# Designing a minibinder against a bacterial NADP-dependent oxidoreductase domain-containing protein

Target sequence: MREAQKRGLCDFVGITSRALPILAELAATGEFDTMLCYHDYHPCVQLAAEQVLPAAAKSDMGVVMATVLGGGIYVEDERQQEVVEKWYEGEEEQRRVCAIIEKMRKEDSTLPQSAFRWVLADERVSTVSSGAADIAQLQEVAQAGDMEPLVMEFNK

Starting binder: QFIYLLSYEESREFLKEIGVSDEILEYVNPDGYDPELAEEIKEALENLPHDVSDFDLFLFAEADDDDDDDDDGINIFLTVRPR

In silico complex, binder last:
Amino acid sequence: MREAQKRGLCDFVGITSRALPILAELAATGEFDTMLCYHDYHPCVQLAAEQVLPAAAKSDMGVVMATVLGGGIYVEDERQQEVVEKWYEGEEEQRRVCAIIEKMRKEDSTLPQSAFRWVLADERVSTVSSGAADIAQLQEVAQAGDMEPLVMEFNK
Amino acid sequence: QFIYLLSYEESREFLKEIGVSDEILEYVNPDGYDPELAEEIKEALENLPHDVSDFDLFLFAEADDDDDDDDDGINIFLTVRPR
């Protein structure tokens, strides 16, 4: 595979895995050019920041963050509570994510836009993808690329 | 733009070549090829600039985000720009 790259048969070699410690170890080898990381980096879930993003940055990798809208936690109506109860176990964890959402509501952008602005503010992230289900959401998050980065700390 | 997902045997061979532990080799997905994952990777990479450092925000079909992480396997992929 490195041999195919040297011969000009491909441009980049990428890796993806849901197993974050393994993804971080593979990133540290310096043998991969790109990484697809998903589910594990948005304001409410920062697991990729522990090992994966530092390792990818040290190896100078391009990182695509996908699925940053947290299964719909960044909705602007009462459905948000339903998502919180479904995906976040325990009163302590639910209070943590609700506090994050309330802090995000104070920004001059929608919750999906704020999540994208936040992920894009991380210099280790090359781009963000969205699995938006409708045209309005696609247009909404596309605007985030033209907005100021959202540099903010959220409780892990 | 062309994306190739390595097979199980190709992935293990590559990982052995770069010297990863036997524990990591056990995480290589046994099927190696997942048409849904390949399509997601293809869509994610289809509009890549000529190098990774020039990424902009873009949109593609979302990966399935169900809580089904009973298979936390590794996939390796190659990208080829059309020229």
């Amino acid at each position: 595979m490195r041999e195919a790259q040297k011969r000009g048969l491909c441009d980049f070699v990428g890796i993806t895995s849901r197993a974050l410690p393994i993804l971080a170890e593979l990133a540290a080898t310096g043998e991969f050019d790109t990484m697809l990381c998903y589910h594990d980096y948005h304001p409410c879930v920062q697991l990729a920041a522990e090992q994966v993003l530092p390792a990818a940055a040290k190896s100078d990798m391009g990182v695509v963050m996908a699925t940053v809208l947290g299964g719909g936690i960044y909705v602007e109506d009462e459905r948000q509570q339903e998502v919180v109860e479904k995906w976040y176990e325990g009163e302590e964890e639910q209070r943590r994510v609700c506090a994050i959402i309330e802090k995000m509501r104070k920004e001059d952008s929608t919750l999906p836009q704020s999540a994208f602005r936040w992920v894009l503010a991380d210099e280790r992230v090359s781009t963000v993808s969205s699995g938006a289900a409708d045209i309005a959401q696609l247009q909404e998050v596309a605007q985030a690329g033209d907005m100021e980065p959202l540099v903010m700390e959220f409780n892990k | 733009q062309f994306i190739y997902l390595l097979s199980y045997e190709e992935s293990r061979e590559f990982l052995k070549e770069i010297g990863v532990s036997d524990e990591i080799l056990e995480y290589v997905n046994p099927d190696g090829y997942d048409p849904e994952l390949a399509e997601e990777i293809k869509e994610a990479l289809e509009n890549l600039p000529h190098d990774v450092s020039d990424f902009d925000l873009f949109l593609f079909a979302e990966a399935d985000d169900d809580d089904d992480d009973d298979d936390d396997g590794i996939n390796i992929f190659l990208t080829v720009r059309p020229r």

Every structure, and every gain, loss or tie described here, is a computed estimate rather than a measurement.

## 1. F77→W, L78→R

For the F77→W, L78→R variant, the predicted strength of binding grows. The starting binder has no reliable docked position, but this candidate lays its second strand along a target strand. Binder W77 forms a backbone hydrogen bond with target G14 and packs against G14, I15, T16 and M35. Binder R78 rests on target V13 and forms a salt bridge with D11, despite the like charge of target R2 nearby. The broad indole and the charge pair could both help. This becomes the working design.

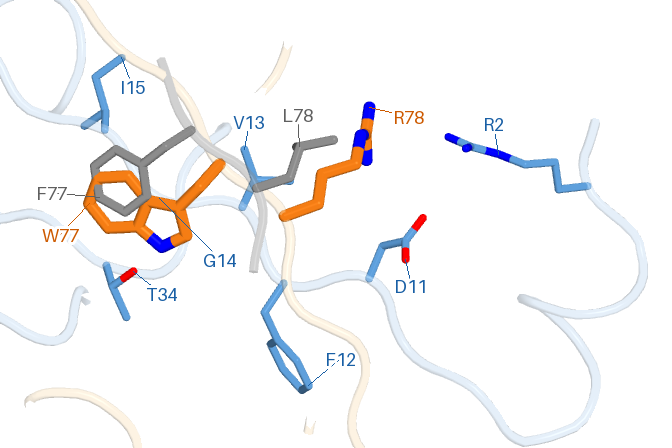
F77→W and L78→R near target R2, D11, V13, G14 and I15, with old side chains gray, new ones orange and target residues blue. Only one of the repeated predictions is pictured each time, with dashes for its possible hydrogen bonds; a bond that most other predictions lack is treated as absent in the text.

## 2. I18→Q, E62→T, I76→V, W77→Q

The I18→Q, E62→T, I76→V, W77→Q mutant should bind far less avidly than the working design. It has no dependable pose. In the working design, binder I18 in the first helix packs on target E31 and F32, binder I76 covers target I15 and F32, and E62 makes only glancing contact. Shrinking I76 while making I18 and W77 polar probably strips away too much nonpolar surface.

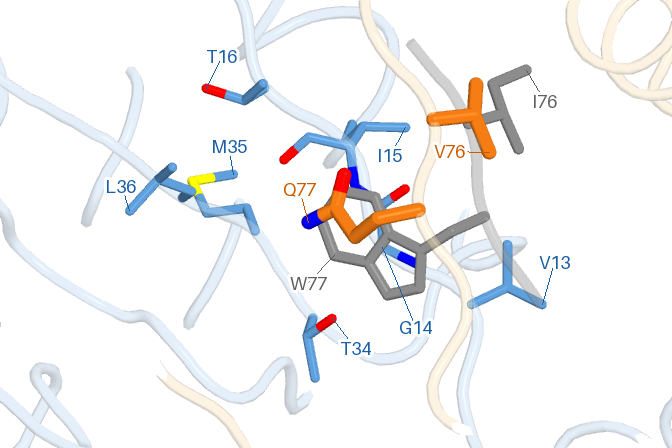
W77→Q and I76→V beside target G14, I15, T16 and M35.

## 3. A63→F, N75→F

With A63→F and N75→F in place, the binder is predicted to outperform the working design. In the fourth helix, A63 only grazes target T67, whereas F63 packs against both T67 and Y38. On the strand, binder F75 keeps the backbone hydrogen bond to target T16 and adds packing against it. Either ring may supply the gain, and contacts also change elsewhere. Both are carried forward.

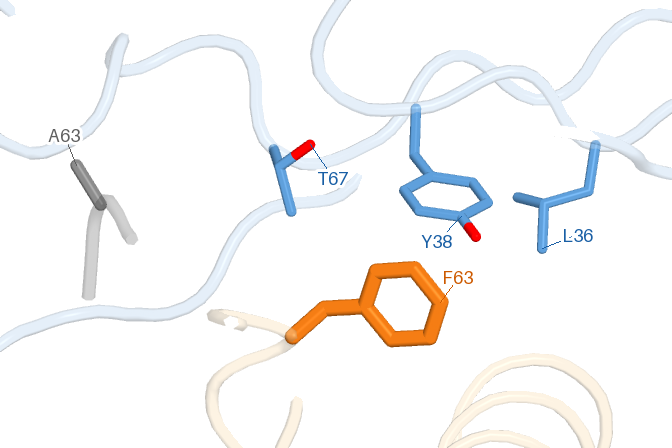
A63→F near target L36, Y38 and T67, with the old binder laid onto the new pose.

## 4. D56→I, F75→T, I76→S

Candidate: D56→I, F75→T, I76→S. Predicted verdict: a large loss. The model cannot place this binder with confidence. Binder D56 has little contact to lose, but F75 and I76 cover target T16, I15 and F32. Small hydroxyl-bearing side chains likely leave that patch poorly buried.

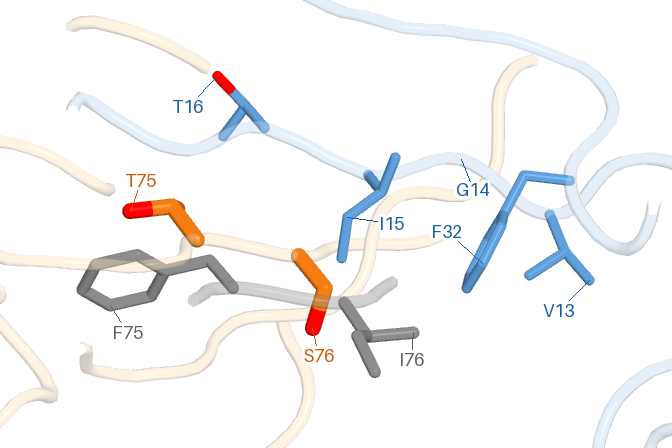
I76→S and F75→T beside target I15, T16 and F32.

## 5. V52→I, S53→D, F60→Q, R83→Q

Expected consequence of V52→I, S53→D, F60→Q and R83→Q: strengthened binding. The pose shifts. Binder position 52 goes from brushing target S126 and T127 to packing on S130 and L138, and binder F63 picks up target H39. Binder Q60 gives up the phenylalanine's packing on target S129 and S130, while D53 and Q83 contribute little direct contact. The fourth helix may simply sit better, though no single substitution can be credited. All four enter the working design.

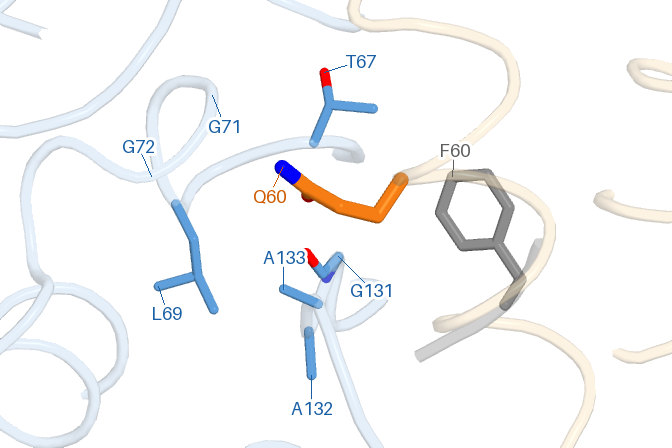
F60→Q near target T67, G71 and G131, with the old binder laid onto the new pose.

## 6. L57→S, F63→M, V80→P

Provided L57→S, F63→M and V80→P are present, the binder's predicted hold on the target stays about the same. Binder M63 keeps target H39 and trades Y38 for W87, suggesting that a flexible nonpolar side chain can stand in for the ring. Binder position 57 stays off the interface, and P80 only skims target D11 and F12. The working design is unchanged.

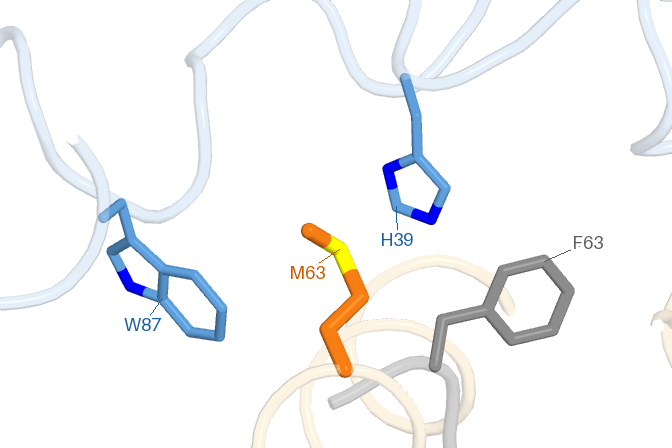
F63→M near target H39 and W87, with the old binder laid onto the new pose.

## 7. I24→M, I76→L

For the I24→M, I76→L variant, the computed strength of binding shrinks. Both positions keep their partners: binder 24, in the second helix, meets target I22, E25 and L26, and binder 76 meets target I15 and F32. However, the pose moves and binder F63 loses target H39. Isoleucine's branched shape may fit better, but the contacts do not settle this.

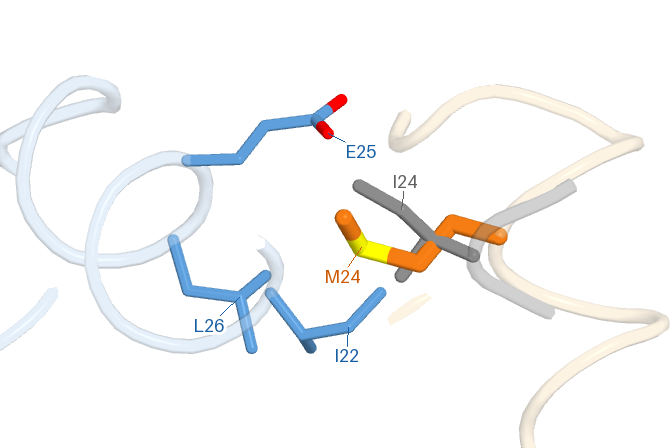
I24→M against target I22, E25 and L26.

## 8. F63→L, I76→F

The F63→L, I76→F mutant should bind less avidly than the working design. Binder L63 touches target T67 instead of Y38 and H39. Binder F76 keeps target I15 and F32 and also reaches L26, so extra contact does not guarantee a gain. The cost could come from the lost ring at 63 or from crowding at 76.

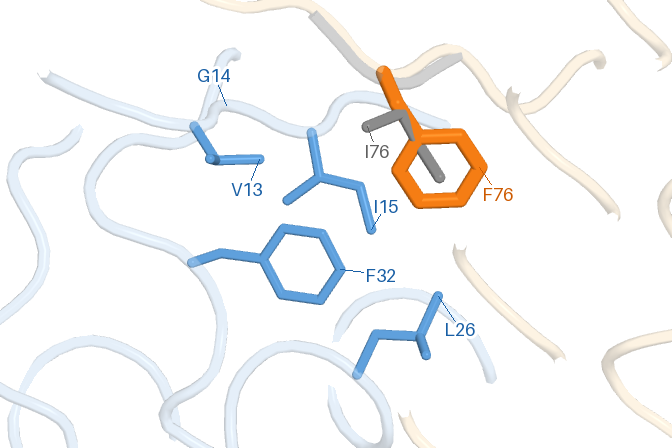
I76→F among target I15, L26 and F32.

## 9. I18→K, F63→Y, D66→S, I74→Y

With I18→K, F63→Y, D66→S and I74→Y in place, the binder is expected to fall far short of the working design. No convincing pose emerges. Binder I74, in the loop before the strand, normally nestles against target I15, I22 and L26, where tyrosine may be too bulky and polar. Binder K18 would also bring a charge toward target F32. The effects of Y63 and S66 cannot be separated from these.

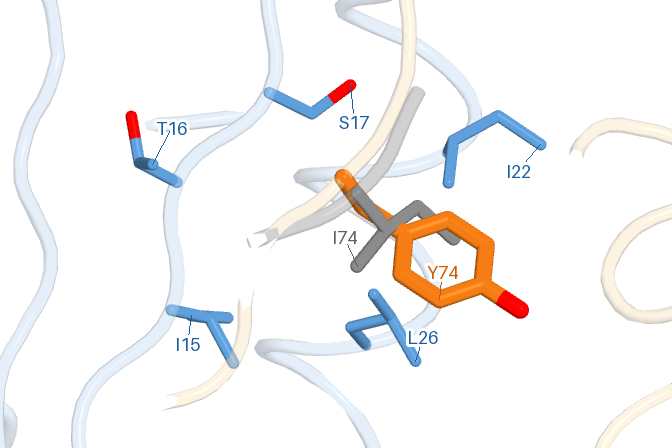
I74→Y beside target I15, I22 and L26.

## 10. D56→M, F75→D, R78→M

Candidate: D56→M, F75→D, R78→M. Computed verdict: a large loss. Binder D56 hydrogen-bonds to target S129 and packs on G131 in the working design, and methionine does neither. Binder D75 retains the backbone bond to target T16 but not the packing. Binder M78 finds target M1 and C10 as the pose shifts, which apparently does not compensate.

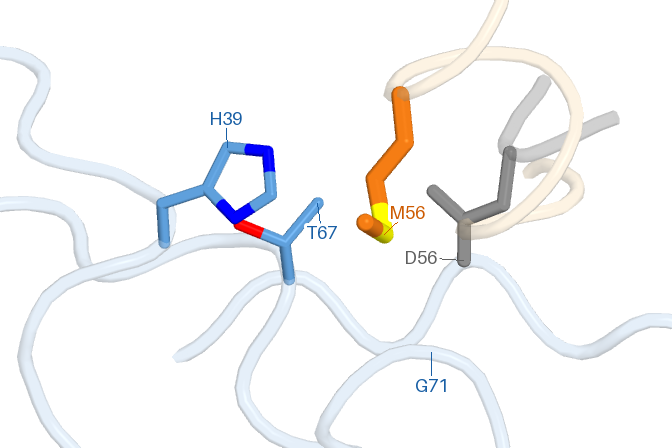
D56→M with target H39, T67 and G71, the old binder laid onto the new pose.

## 11. I18→R, D56→A, F63→Y

Predicted consequence of I18→R, D56→A and F63→Y: weakened binding. Binder R18 gains a salt bridge with target E31 but no longer covers F32. Binder A56 loses target S129 and G131, and binder Y63 leaves target Y38 and H39. The new charge pair seems a poor exchange for the lost packing and hydrogen bond.

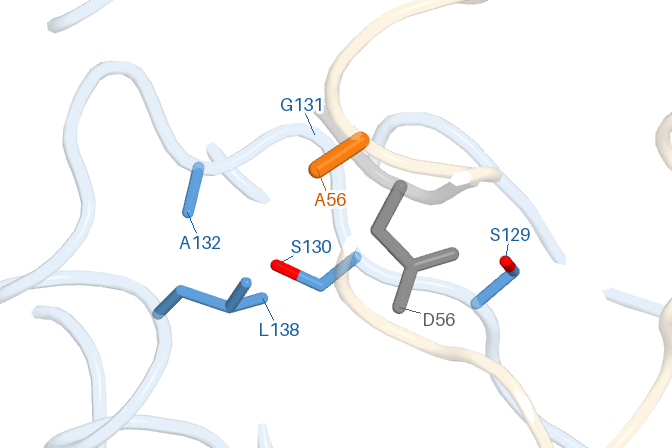
D56→A near target S129, S130 and G131.

## 12. I18→H, W77→R

Provided I18→H and W77→R are present, the binder's modelled hold on the target loosens sharply. Its placement becomes uncertain. Binder W77 spreads over target G14, I15, T16 and L36, and arginine would put a charge on that largely nonpolar surface. Histidine at binder position 18 is probably also a poorer partner for target F32 than isoleucine is.

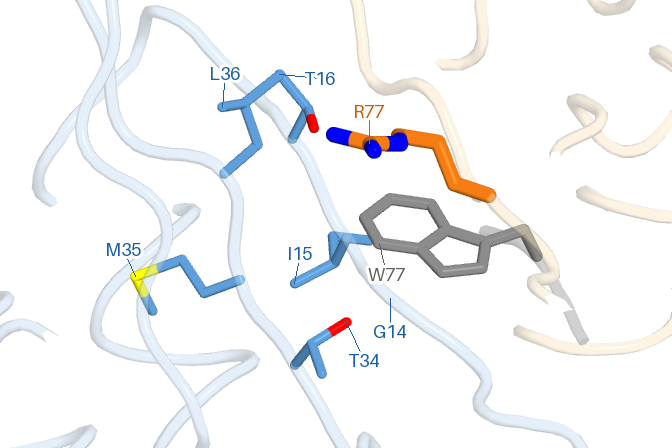
W77→R over target G14, I15, T16 and L36.

## 13. E46→L, G73→A, V80→N

For the E46→L, G73→A, V80→N variant, the predicted strength of binding grows. Local contacts explain little: binder position 46 stays off the target, A73 keeps glycine's backbone hydrogen bond to target S17, and N80 lightly touches target L9, C10 and F12. The pose does shift, bringing binder A44 and L45 in the third helix onto target L36, with a backbone hydrogen bond from A44 to target S129. Binder F75 stops packing on target T16. The benefit is probably indirect, and this becomes the working design.

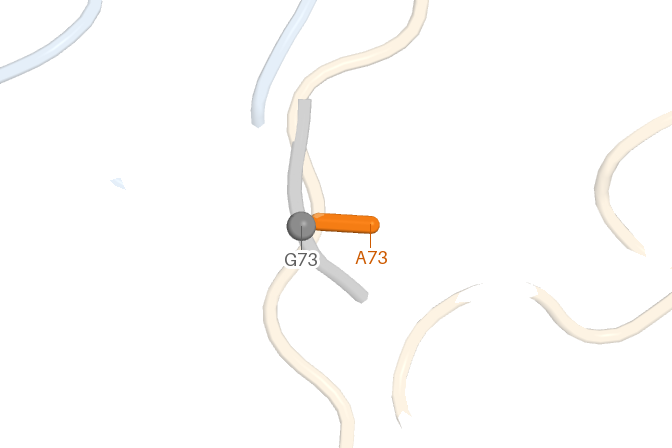
G73→A, with no target residue close enough to be drawn.

## 14. D71→G, T79→I

The D71→G, T79→I mutant should bind much less avidly than the working design. Binder loop position 71 has no lasting contact either way. Binder I79 keeps the backbone bond to target F12 but loses threonine's packing on it. As the pose moves, binder A44, H50 and P82 lose their contacts with target S129, G131 and F12, respectively. A looser loop or a displaced strand end could be responsible.

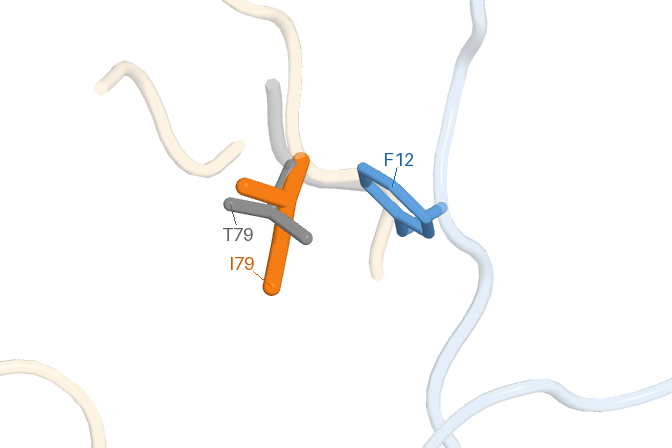
T79→I beside target F12.

## 15. W77→F, N80→P

With W77→F and N80→P in place, the binder is predicted to underperform the working design by a wide margin. Binder F77 still covers target G14, I15 and T16 but misses T34, M35 and L36, which tryptophan reaches. The pose shifts, and binder T79 and Q83 also lose packing. Proline at 80 appears in the neutral candidate 6, so the smaller ring is the likelier cause, although the backgrounds differ.

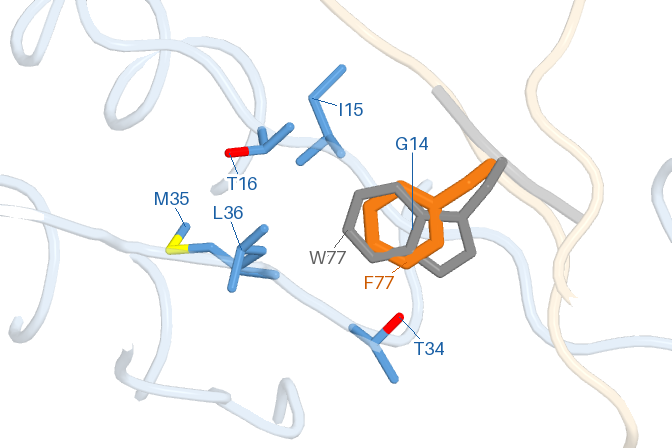
W77→F near target G14, I15, T16, T34, M35 and L36.

## 16. I24→M, G32→P, T79→I

Candidate: I24→M, G32→P, T79→I. Predicted verdict: a large loss. The binder docks differently, yet M24 still meets target I22, E25 and L26, and I79 still bonds to and packs on target F12. These contacts do not explain the drop. Binder loop position 32 stays off the target, but proline there may distort the fold.

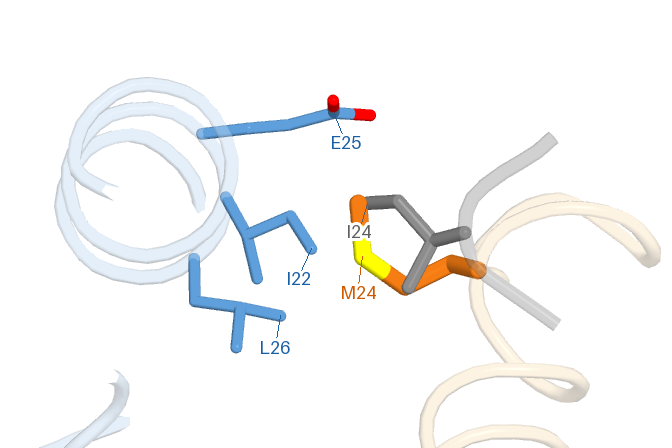
I24→M beside target I22, E25 and L26.

## 17. D51→S, F63→W, F75→W, I76→T

Expected consequence of D51→S, F63→W, F75→W and I76→T: greatly weakened binding. No trustworthy pose remains. Binder D51 and F63 have little or no target contact in the working design, and F75 bonds to target T16 only through its backbone. Threonine at binder position 76 plausibly spoils the packing on target I15 and F32, though the two bulky tryptophans may contribute.

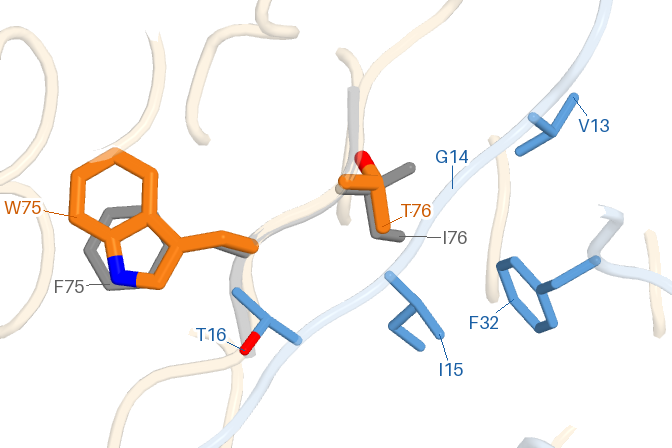
I76→T and F75→W beside target I15, T16 and F32.

## The final design and what the target wants

Candidate 13 is the best overall, with a confidently modelled interface and far better predicted binding than the start.

Final binder: QFIYLLSYEESREFLKEIGVSDEILEYVNPDGYDPELAEEIKEALLNLPHDIDDFDLFLQAEFDDDDDDDDDAIFIWRTNRPQ

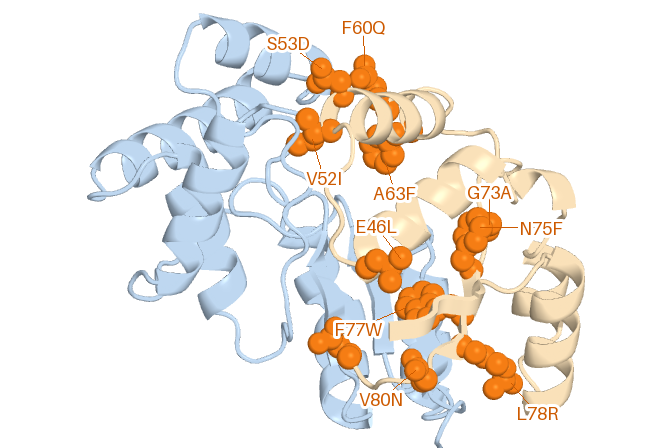
The whole final complex, with the target pale blue, the binder pale orange and side chains that differ from the start as orange spheres.

The predictions favor a binder strand paired with the target's, with binder F75, W77 and T79 making backbone hydrogen bonds to target T16, G14 and F12. Tryptophan is preferred at 77, where it reaches across to target T34, M35 and L36. Beside the strand, the models favor branched nonpolar side chains: binder I18 and I76 on target F32, and I24 and I74 on target I22 and L26. Binder I41, A44 and L45 add nonpolar cover on target L36, while the A44 backbone and polar N47 hydrogen-bond to target S129.

The changes to avoid are polar or charged residues at binder positions 18 and 77, a smaller ring at 77, and any tested replacement of I76. Candidates that replace F75 or carry I24→M or T79→I also fare worse. Every substitution was tested alongside others, so these preferences are inferred, but across the series the predictions favor preserving the strand pairing and its close nonpolar fit over adding an isolated contact.